The target is a toxin from Xenorhabdus.

Target sequence: MTRLLTKLKVKVLIFILMTFSHFSHSISDKIELIDLIGLKLSQSNGVGTIEACRKWNLNTDDIYKIFKISNKYEYNPHREFDYAPCDMEGKVSLNGEIWNFYINGGGITILKKNNDTIYLGCNSKECDPFFLFPFDDTNL

Starting nanobody, numbered sequentially along the chain: EVQLVESGGGLVQPGRSLTLSCAASGFTFRRSTIGWYRQAPGKQRELVAAIFGRIADYADSVKGRFTISRDNAKNSIYLQMNSLRPEDTALYYCAAEIPGDPNIYWGQGTQVTVSS

Modelled complex:
């Protein structure tokens, strides 16, 4: 009885680890950047903010990395991320379906297709090269 | 209420260095663009340097000589001014651009005079 319970616990642990690893891989098995439309600025920006946003740039490899390492949220995680008045906009194919993407300089990405919305957030140290605000273990 | 307090101005000889400080309060400092502007007599106020998140931007006339930095724990920004020239003589203002607010908030300024 004890050996059977131990084998069952190991199988459950392996299953949890495999499913967790698979779930954290990416939002899609096949990701293809279709179009990089470019930087979009908020109307309420001062000159200093506008110029800083214009220096914020993401290339194709950066965008793929962001999609890979971001966590998926079931809600808009706006309270958990800093807002920046600049977005990088474009189109991406997720398993053959085309989505509009909006990558905010503060770490939130929104993907939209008709009635469907996906929320992503990049809130780890690995995200630091791509966003305006560094990962910080202090209150943000 | 938004407050910006500049310090560190003074009279210096050409080629010397000076550090300006700006202490900020009353707003979300970490998420704001904070910068230095200057106004020489008879001239328009101009941007010298600004910092937003990890991005710093500089006027062409000060690139390579001035460095802006930020300490979020102290709600402060600094302008390290090296290789000062008479043309850098101006009243230097700290300014804040707060997300979602179209206003720019100004300090009272600190005078920098570069003279022989």
């Amino acid at each position: 009885m004890t050996r059977l319970l131990t084998k069952l616990k190991v199988k459950v642990l392996i299953f949890i680890l495999m499913t967790f690893s698979h779930f954290s891989h990416s939002i899609s098995d096949k990701i293809e950047l279709i179009d990089l439309i470019g930087l979009k600025l908020s109307q309420s920006n001062g000159v200093g903010t506008i110029e800083a946003c214009r220096k914020w740039n993401l290339n194709t490899d950066d965008i793929y990395k962001i999609f890979k390492i971001s966590n998926k949220y079931e809600y808009n995680p706006h309270r958990e991320f800093d807002y920046a008045p600049c977005d990088m906009e474009g189109k991406v194919s997720l398993n053959g379906e085309i989505w509009n993407f909006y990558i905010n300089g503060g770490g939130i990405t929104i993907l939209k297709k008709n009635n469907d919305t996906i929320y992503l957030g990049c809130n780890s140290k690995e995200c630091d090269p791509f966003f305006l605000f560094p990962f910080d273990d202090t209150n943000l | 209420e938004v407050q910006l307090v500049e310090s560190g101005g003074g009279l210096v000889q050409p080629g010397r260095s000076l550090t300006l400080s700006c202490a900020a309060s009353g707003f979300t400092f970490r998420r704001s663009t904070i910068g230095w502007y200057r106004q020489a007599p008879g001239k328009q106020r101009e941007l010298v340097a600004a910092i937003f998140g990890r991005i710093a931007d500089y006027a062409d006339s000060v690139k390579g000589r001035f460095t802006i930095s930020r300490d979020n724990a102290k709600n402060s920004i600094y302008l390290q001014m090296n290789s000062l020239r008479p043309e850098d003589t101006a009243l230097y203002y700290c300014a804040a651009e707060i997300p979602g607010d179209p206003n720019i908030y100004w300090g009272q300024g600190t005078q920098v005079t570069v003279s022989s």

All structures and binding effects here are computed rather than measured, and may be mistaken.

In the first round, I55Y, placed in the starting template, seems unfavorable to predicted binding. The binder's Ile55, in CDR2, rests against the target's Ala52, Lys55 and Leu132. With tyrosine there is no reliable model of the complex, perhaps because the ring is too large for this site.

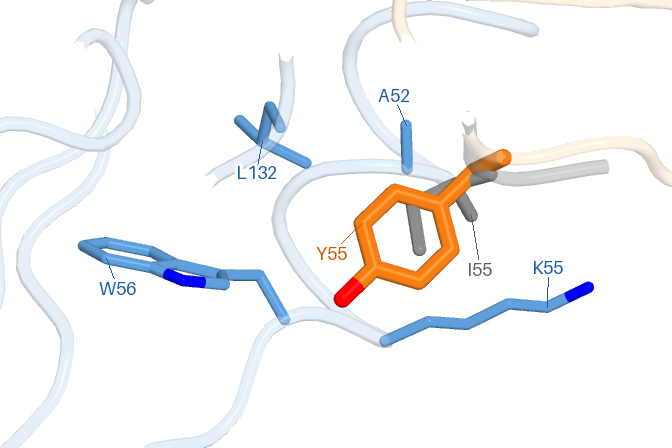
I55Y, with the old side chain in gray, the new one in orange and target residues Ala52, Lys55, Trp56 and Leu132 in blue. The close-ups each come from a single predicted structure, whose polar contacts are dashed; some don't hold up in repeat predictions, and the text doesn't count them.

Engineered into the template, E97D loosens predicted binding. Glu97 in CDR3 hydrogen-bonds to the target's backbone at Gly48 and Thr49, and to the Thr49 side chain. The aspartate variant has no dependable placement. It keeps the charge but is a methylene shorter, so reach probably matters.

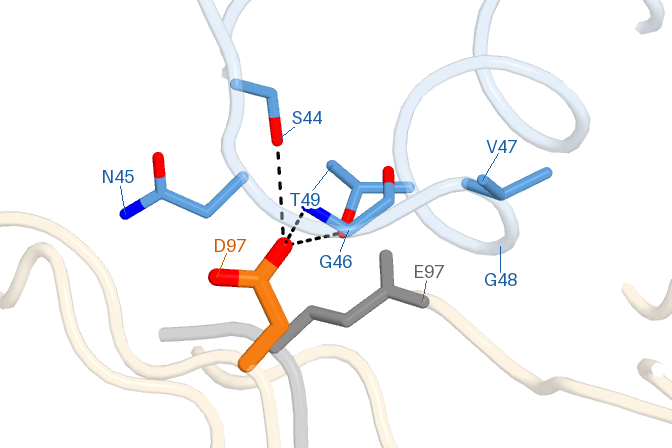
E97D beside the target stretch from Ser44 to Thr49.

For R30H, predicted affinity goes down. Arg30 in CDR1 only grazes the target's Phe133, Asp136 and Asn139, yet histidine leaves the binding mode uncertain. Such light contacts do not explain the loss.

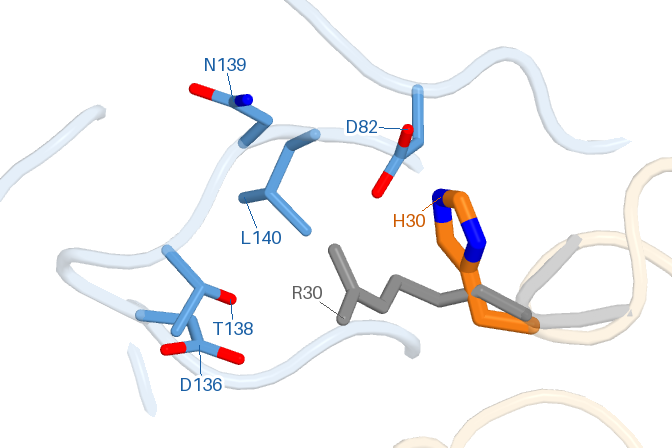
R30H laid onto the template's pose, near target residues Asp82, Asp136 and Asn139.

The T33I edit is expected to make the binder bind worse. Thr33 in CDR1 lies against the target's Gly48 and Thr49 and hydrogen-bonds to the latter. Isoleucine puts a larger, nonpolar group where the hydroxyl sits, which may be why no convincing complex emerges.

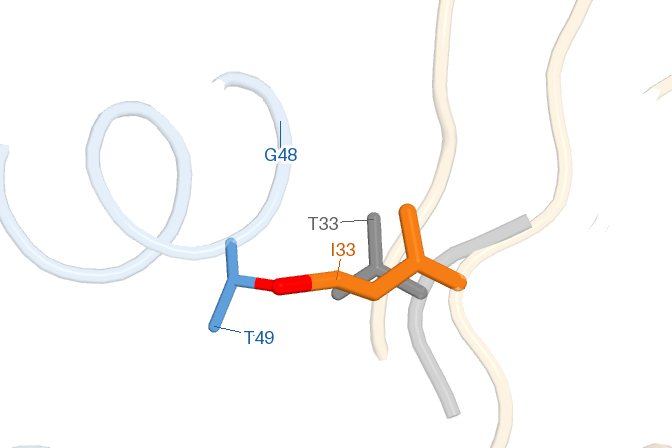
T33I with target residues Gly48 and Thr49.

It seems that P102H, placed in the template, is unfavorable to modelled binding. Pro102 in CDR3 has no persistent contact with the target, but the histidine variant cannot be placed with confidence. The contacts offer no explanation, though proline may help shape the loop.

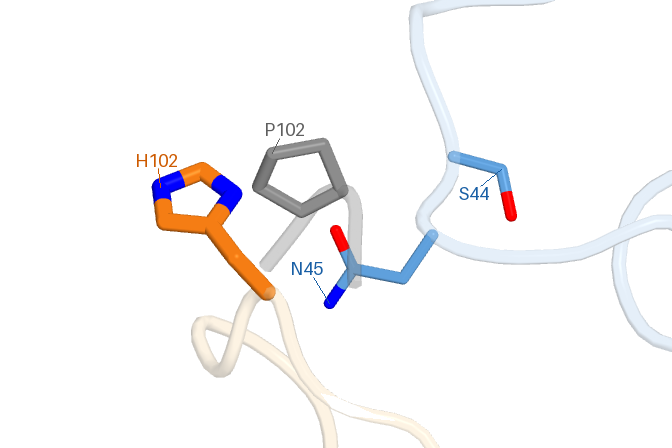
P102H with target residues Ser44 and Asn45.

Built into the template, D101T preserves predicted binding. Asp101 in CDR3 has no regular partner on the target, while threonine brings a backbone hydrogen bond with the target's Asn45. That gives no evident advantage, and the template keeps aspartate.

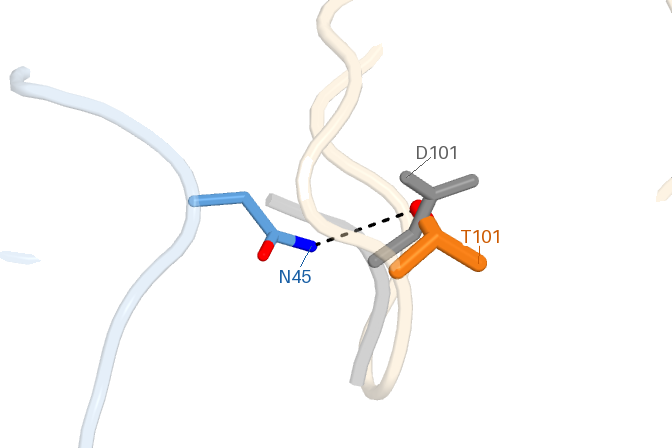
D101T beside the target's Asn45.

With G53Y, computed affinity falls. Gly53 in CDR2 just brushes the target's Leu132 and Phe133, and the tyrosine variant has no well-defined pose. There may be too little room for a ring, or the turn may need glycine's backbone freedom.

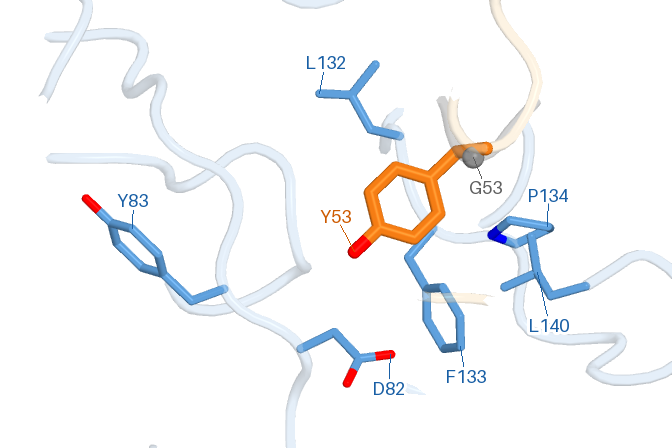
G53Y with target residues including Leu132, Phe133 and Pro134.

E97L is predicted to make the nanobody a poorer binder. Leucine cannot reproduce the hydrogen bonds from the binder's Glu97 side chain to the target's Gly48 and Thr49, and no trustworthy pose results. Together with the aspartate round, this suggests that both polarity and length count.

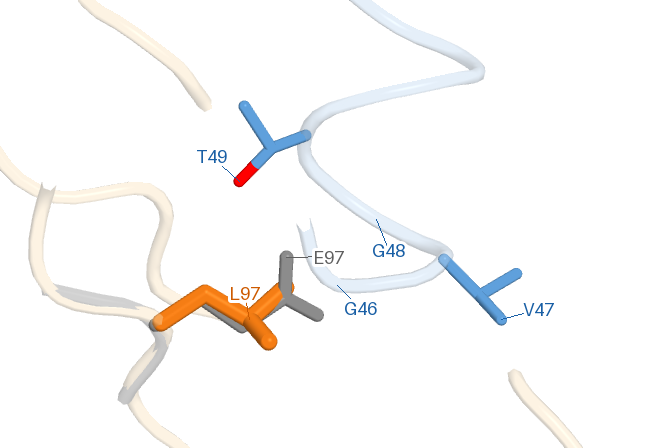
E97L laid onto the template's pose, beside target residues Gly46 to Thr49.

F52L, placed in the template, appears strongly favorable to predicted binding. Phe52 in CDR2 sits on a hydrophobic patch formed by the target's Ala52, Ala84, Pro85, Leu132 and Phe133, and leucine keeps all but Ala84. Elsewhere, the binder's Ala50, Asp57 and Ile104 gain contact with the target's Gly48, Glu51 and Asn45 respectively, although Glu97 in CDR3 loses its bond to the Gly48 backbone. The smaller side chain plausibly lets the surfaces settle together better. This variant becomes the template.

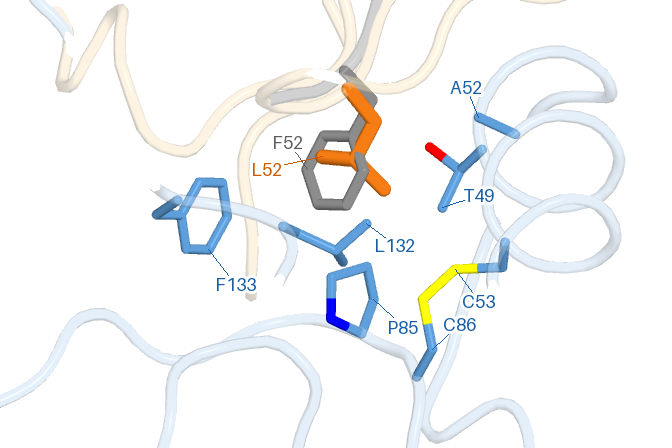
F52L among target residues Ala52, Pro85, Leu132 and Phe133.

Engineered into this template, R30K weakens predicted binding. The binder's Arg30 now forms salt bridges with the target's Asp82 and Asp137, whereas lysine keeps only the one to Asp82. The broad guanidinium group seems better suited to spanning these carboxylates, and arginine stays.

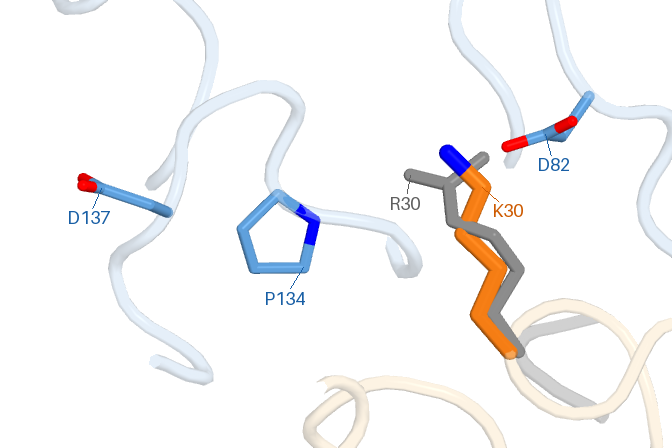
R30K with target residues Asp82, Pro134 and Asp137.

For T33S, the affinity prediction moves down. Serine makes only glancing contact with the target's Gly48 and Thr49, without threonine's hydrogen bond, and the pose shifts. The binder's Glu97 regains its hold on Gly48, but its Arg30, Ala50 and Leu52 lose contacts with the target's Asp82, Gly48 and Pro85 respectively. Since isoleucine also fares worse, the site probably needs threonine's hydroxyl and methyl together.

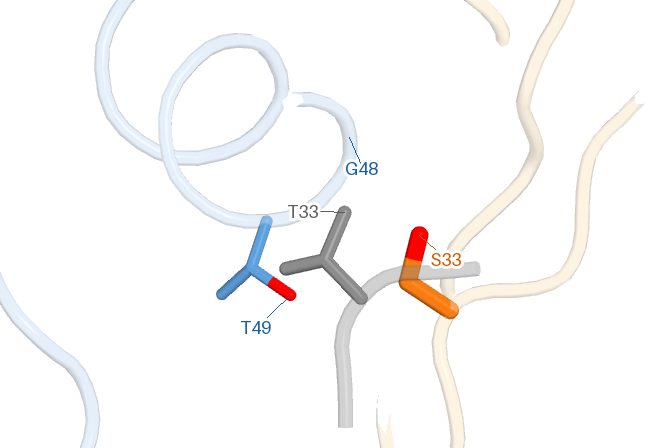
T33S beside target residues Gly48 and Thr49.

The I55F edit makes the binder bind less well in the prediction. Phenylalanine keeps the target's Lys55 and Leu132 but trades Ala52 for Trp56. New contacts from the binder's Arg30 to the target's Pro134 backbone, and from its Ala95 to the target's Val47, do not compensate. As with tyrosine, a ring seems to fit less well than isoleucine.

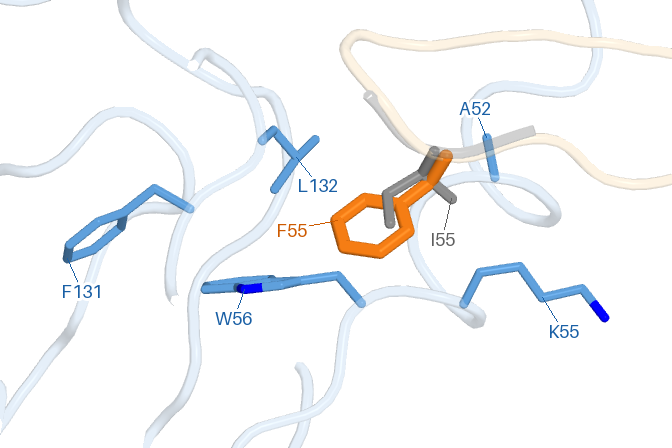
I55F among target residues Ala52, Lys55, Trp56 and Leu132.

It seems that E97S, placed in the template, is highly unfavorable to predicted binding. Here the binder's Glu97 hydrogen-bonds to the target's Gly46 backbone and to Thr49. With serine the complex has no reliable arrangement, presumably because so short a side chain cannot reach those partners.

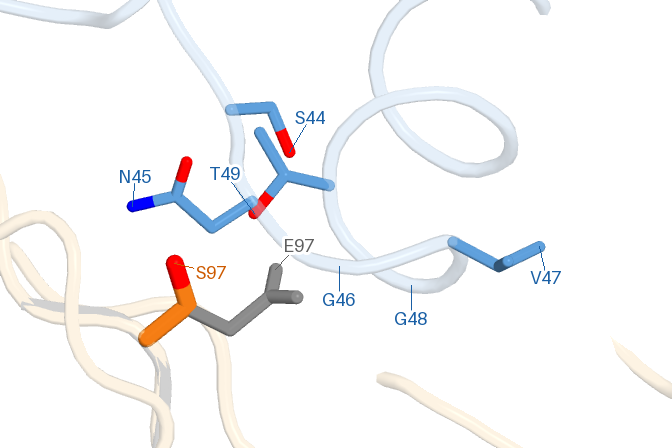
E97S laid onto the template's pose, beside target residues Ser44 to Thr49.

Introduced into the template, R31I tightens predicted binding. Arg31 in CDR1 forms a salt bridge with the target's Asp82. Isoleucine gives that up but stays against Asp82 and also reaches the target's Phe133. Next door, the binder's Arg30 gains packing against Phe133 and hydrogen bonds to the target backbone at Phe133 and Pro134. Covering nonpolar surface is apparently worth more here than the charge pair, and the edit is carried forward.

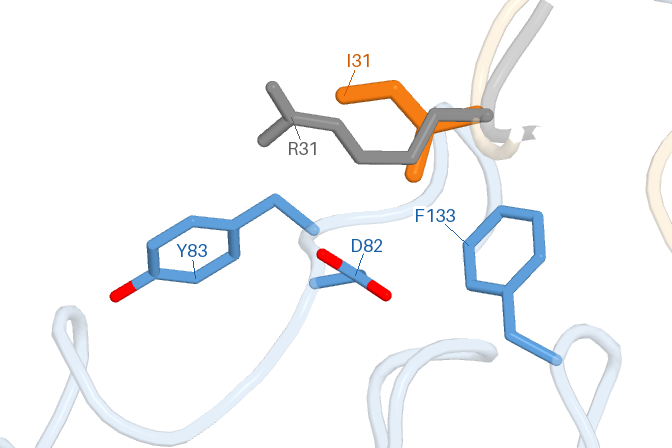
R31I with target residues Asp82, Tyr83 and Phe133.

With L52F, which restores the starting residue, predicted affinity drops. Phenylalanine adds the target's Thr49 and Ala52 to leucine's partners, and the binder's Glu97 gains contacts with the target's Gly46 and Gly48 while losing a bond to Ser44. The binder's Ala50 and Asp57, however, lose their packing against the target's Gly48 and Glu51. This supports the idea that the ring, despite touching more, holds neighboring residues away. Leucine stays.

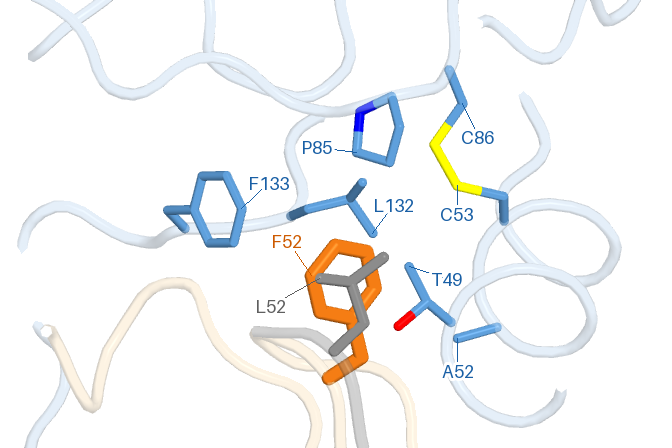
L52F among target residues Thr49, Ala52, Pro85, Leu132 and Phe133.

R54I is expected to make the binder hold the target less well. Arg54 in CDR2 hydrogen-bonds to the target's backbone at Pro129 and Phe131. Isoleucine loses those bonds, though it keeps the main-chain bond to the target's Leu132 and the packing against Leu132 and Pro134. The binder's Arg30 also lets go of the target's Phe133, and framework Arg70 loses its main-chain bond to the target's Leu140. The carbonyls near the end of this short target helix probably call for a long hydrogen-bond donor.

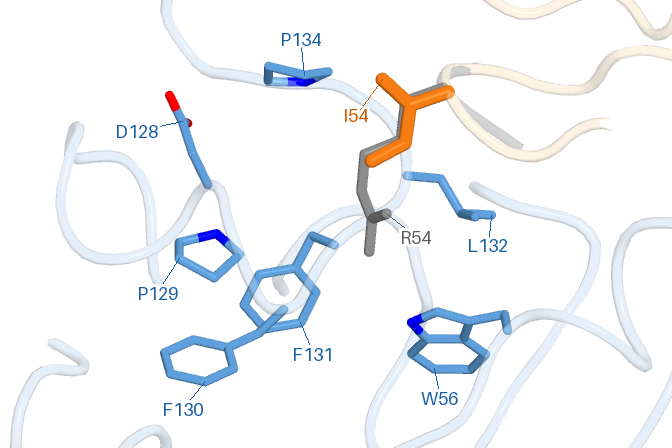
R54I with target residues Pro129, Phe131, Leu132 and Pro134.

I104T, placed in the template, seems favorable to predicted binding. Ile104 in CDR3 leans on the target's Asn45 and Val47, whereas threonine makes no lasting contact. The binder's Leu47, Asn72 and Glu97 gain contacts with the target's Glu51, Asp137 and Gly46 respectively, while its Arg30 and Glu97 lose their links to the target's Phe133 and Ser44. The local contacts do not explain the gain, which may come from this wider adjustment. The edit joins the template.

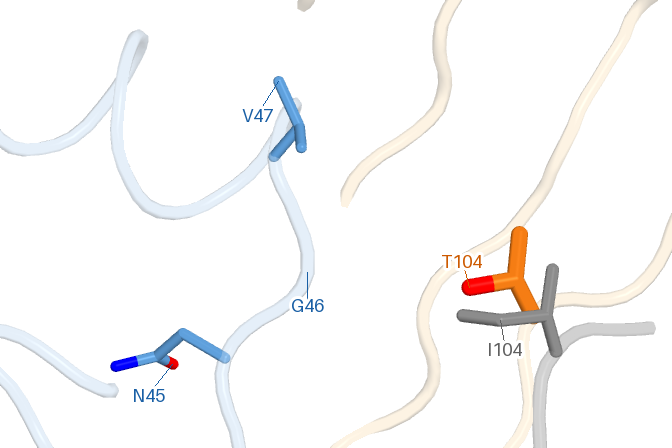
I104T beside target residues Asn45, Gly46 and Val47.

Engineered into the template, D57V leaves predicted binding about the same. Asp57 in CDR2 forms a salt bridge with the target's Lys55 but also sits near the like charge of its Glu51. Valine lies against both and reaches the target's Ala52, with a mix of contacts gained and lost elsewhere. Removing an attraction and a repulsion together may roughly cancel, and the template keeps aspartate.

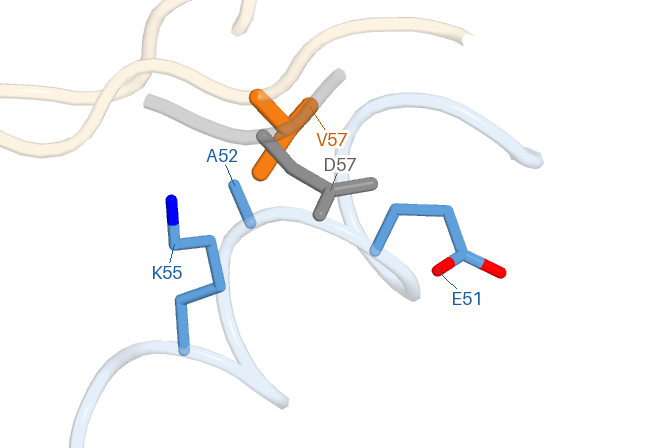
D57V with target residues Glu51, Ala52 and Lys55.

The best design overall carries R31I, F52L and I104T. Its interface is modelled with confidence, and it is predicted to bind far better than the start.

Final sequence: EVQLVESGGGLVQPGRSLTLSCAASGFTFRISTIGWYRQAPGKQRELVAAILGRIADYADSVKGRFTISRDNAKNSIYLQMNSLRPEDTALYYCAAEIPGDPNTYWGQGTQVTVSS

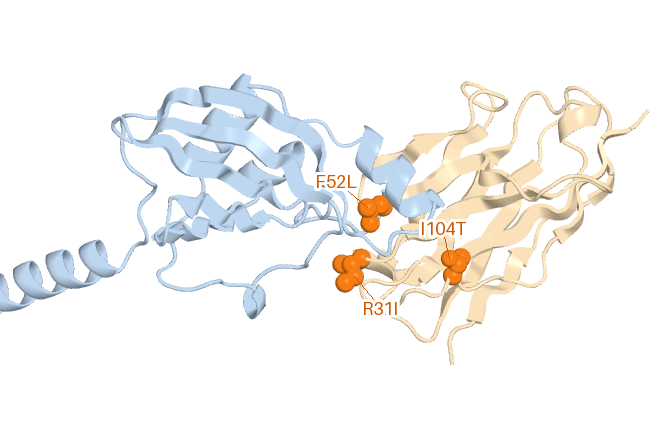
The whole final complex, with the target in pale blue, the binder in pale orange and the side chains changed by R31I, F52L and I104T as orange spheres.

The predictions favor medium-sized aliphatic side chains over the target's hydrophobic surface at Ala52, Pro85, Leu132 and Phe133. On the binder that means Leu52 above all, flanked by Ile31 and Ile55. Around them, the favored polar residues have a particular reach and shape: binder Glu97 and Thr33 against the target's Gly46 to Thr49 stretch, binder Arg54 against the target backbone at Pro129 and Phe131, and binder Arg30 between the target's Asp82 and Asp137. Framework Arg70 and Asn72 extend the modelled interface along the target's C-terminal tail, though no edit tests them.

Elsewhere on the binder, threonine is favored over isoleucine at 104, while valine at 57 and threonine at 101 are tolerated. The predictions argue against aromatic rings at 52, 53 and 55, against histidine in place of Pro102, and against shortening the polar anchors or making them hydrophobic, even by swaps as conservative as glutamate to aspartate, arginine to lysine or threonine to serine.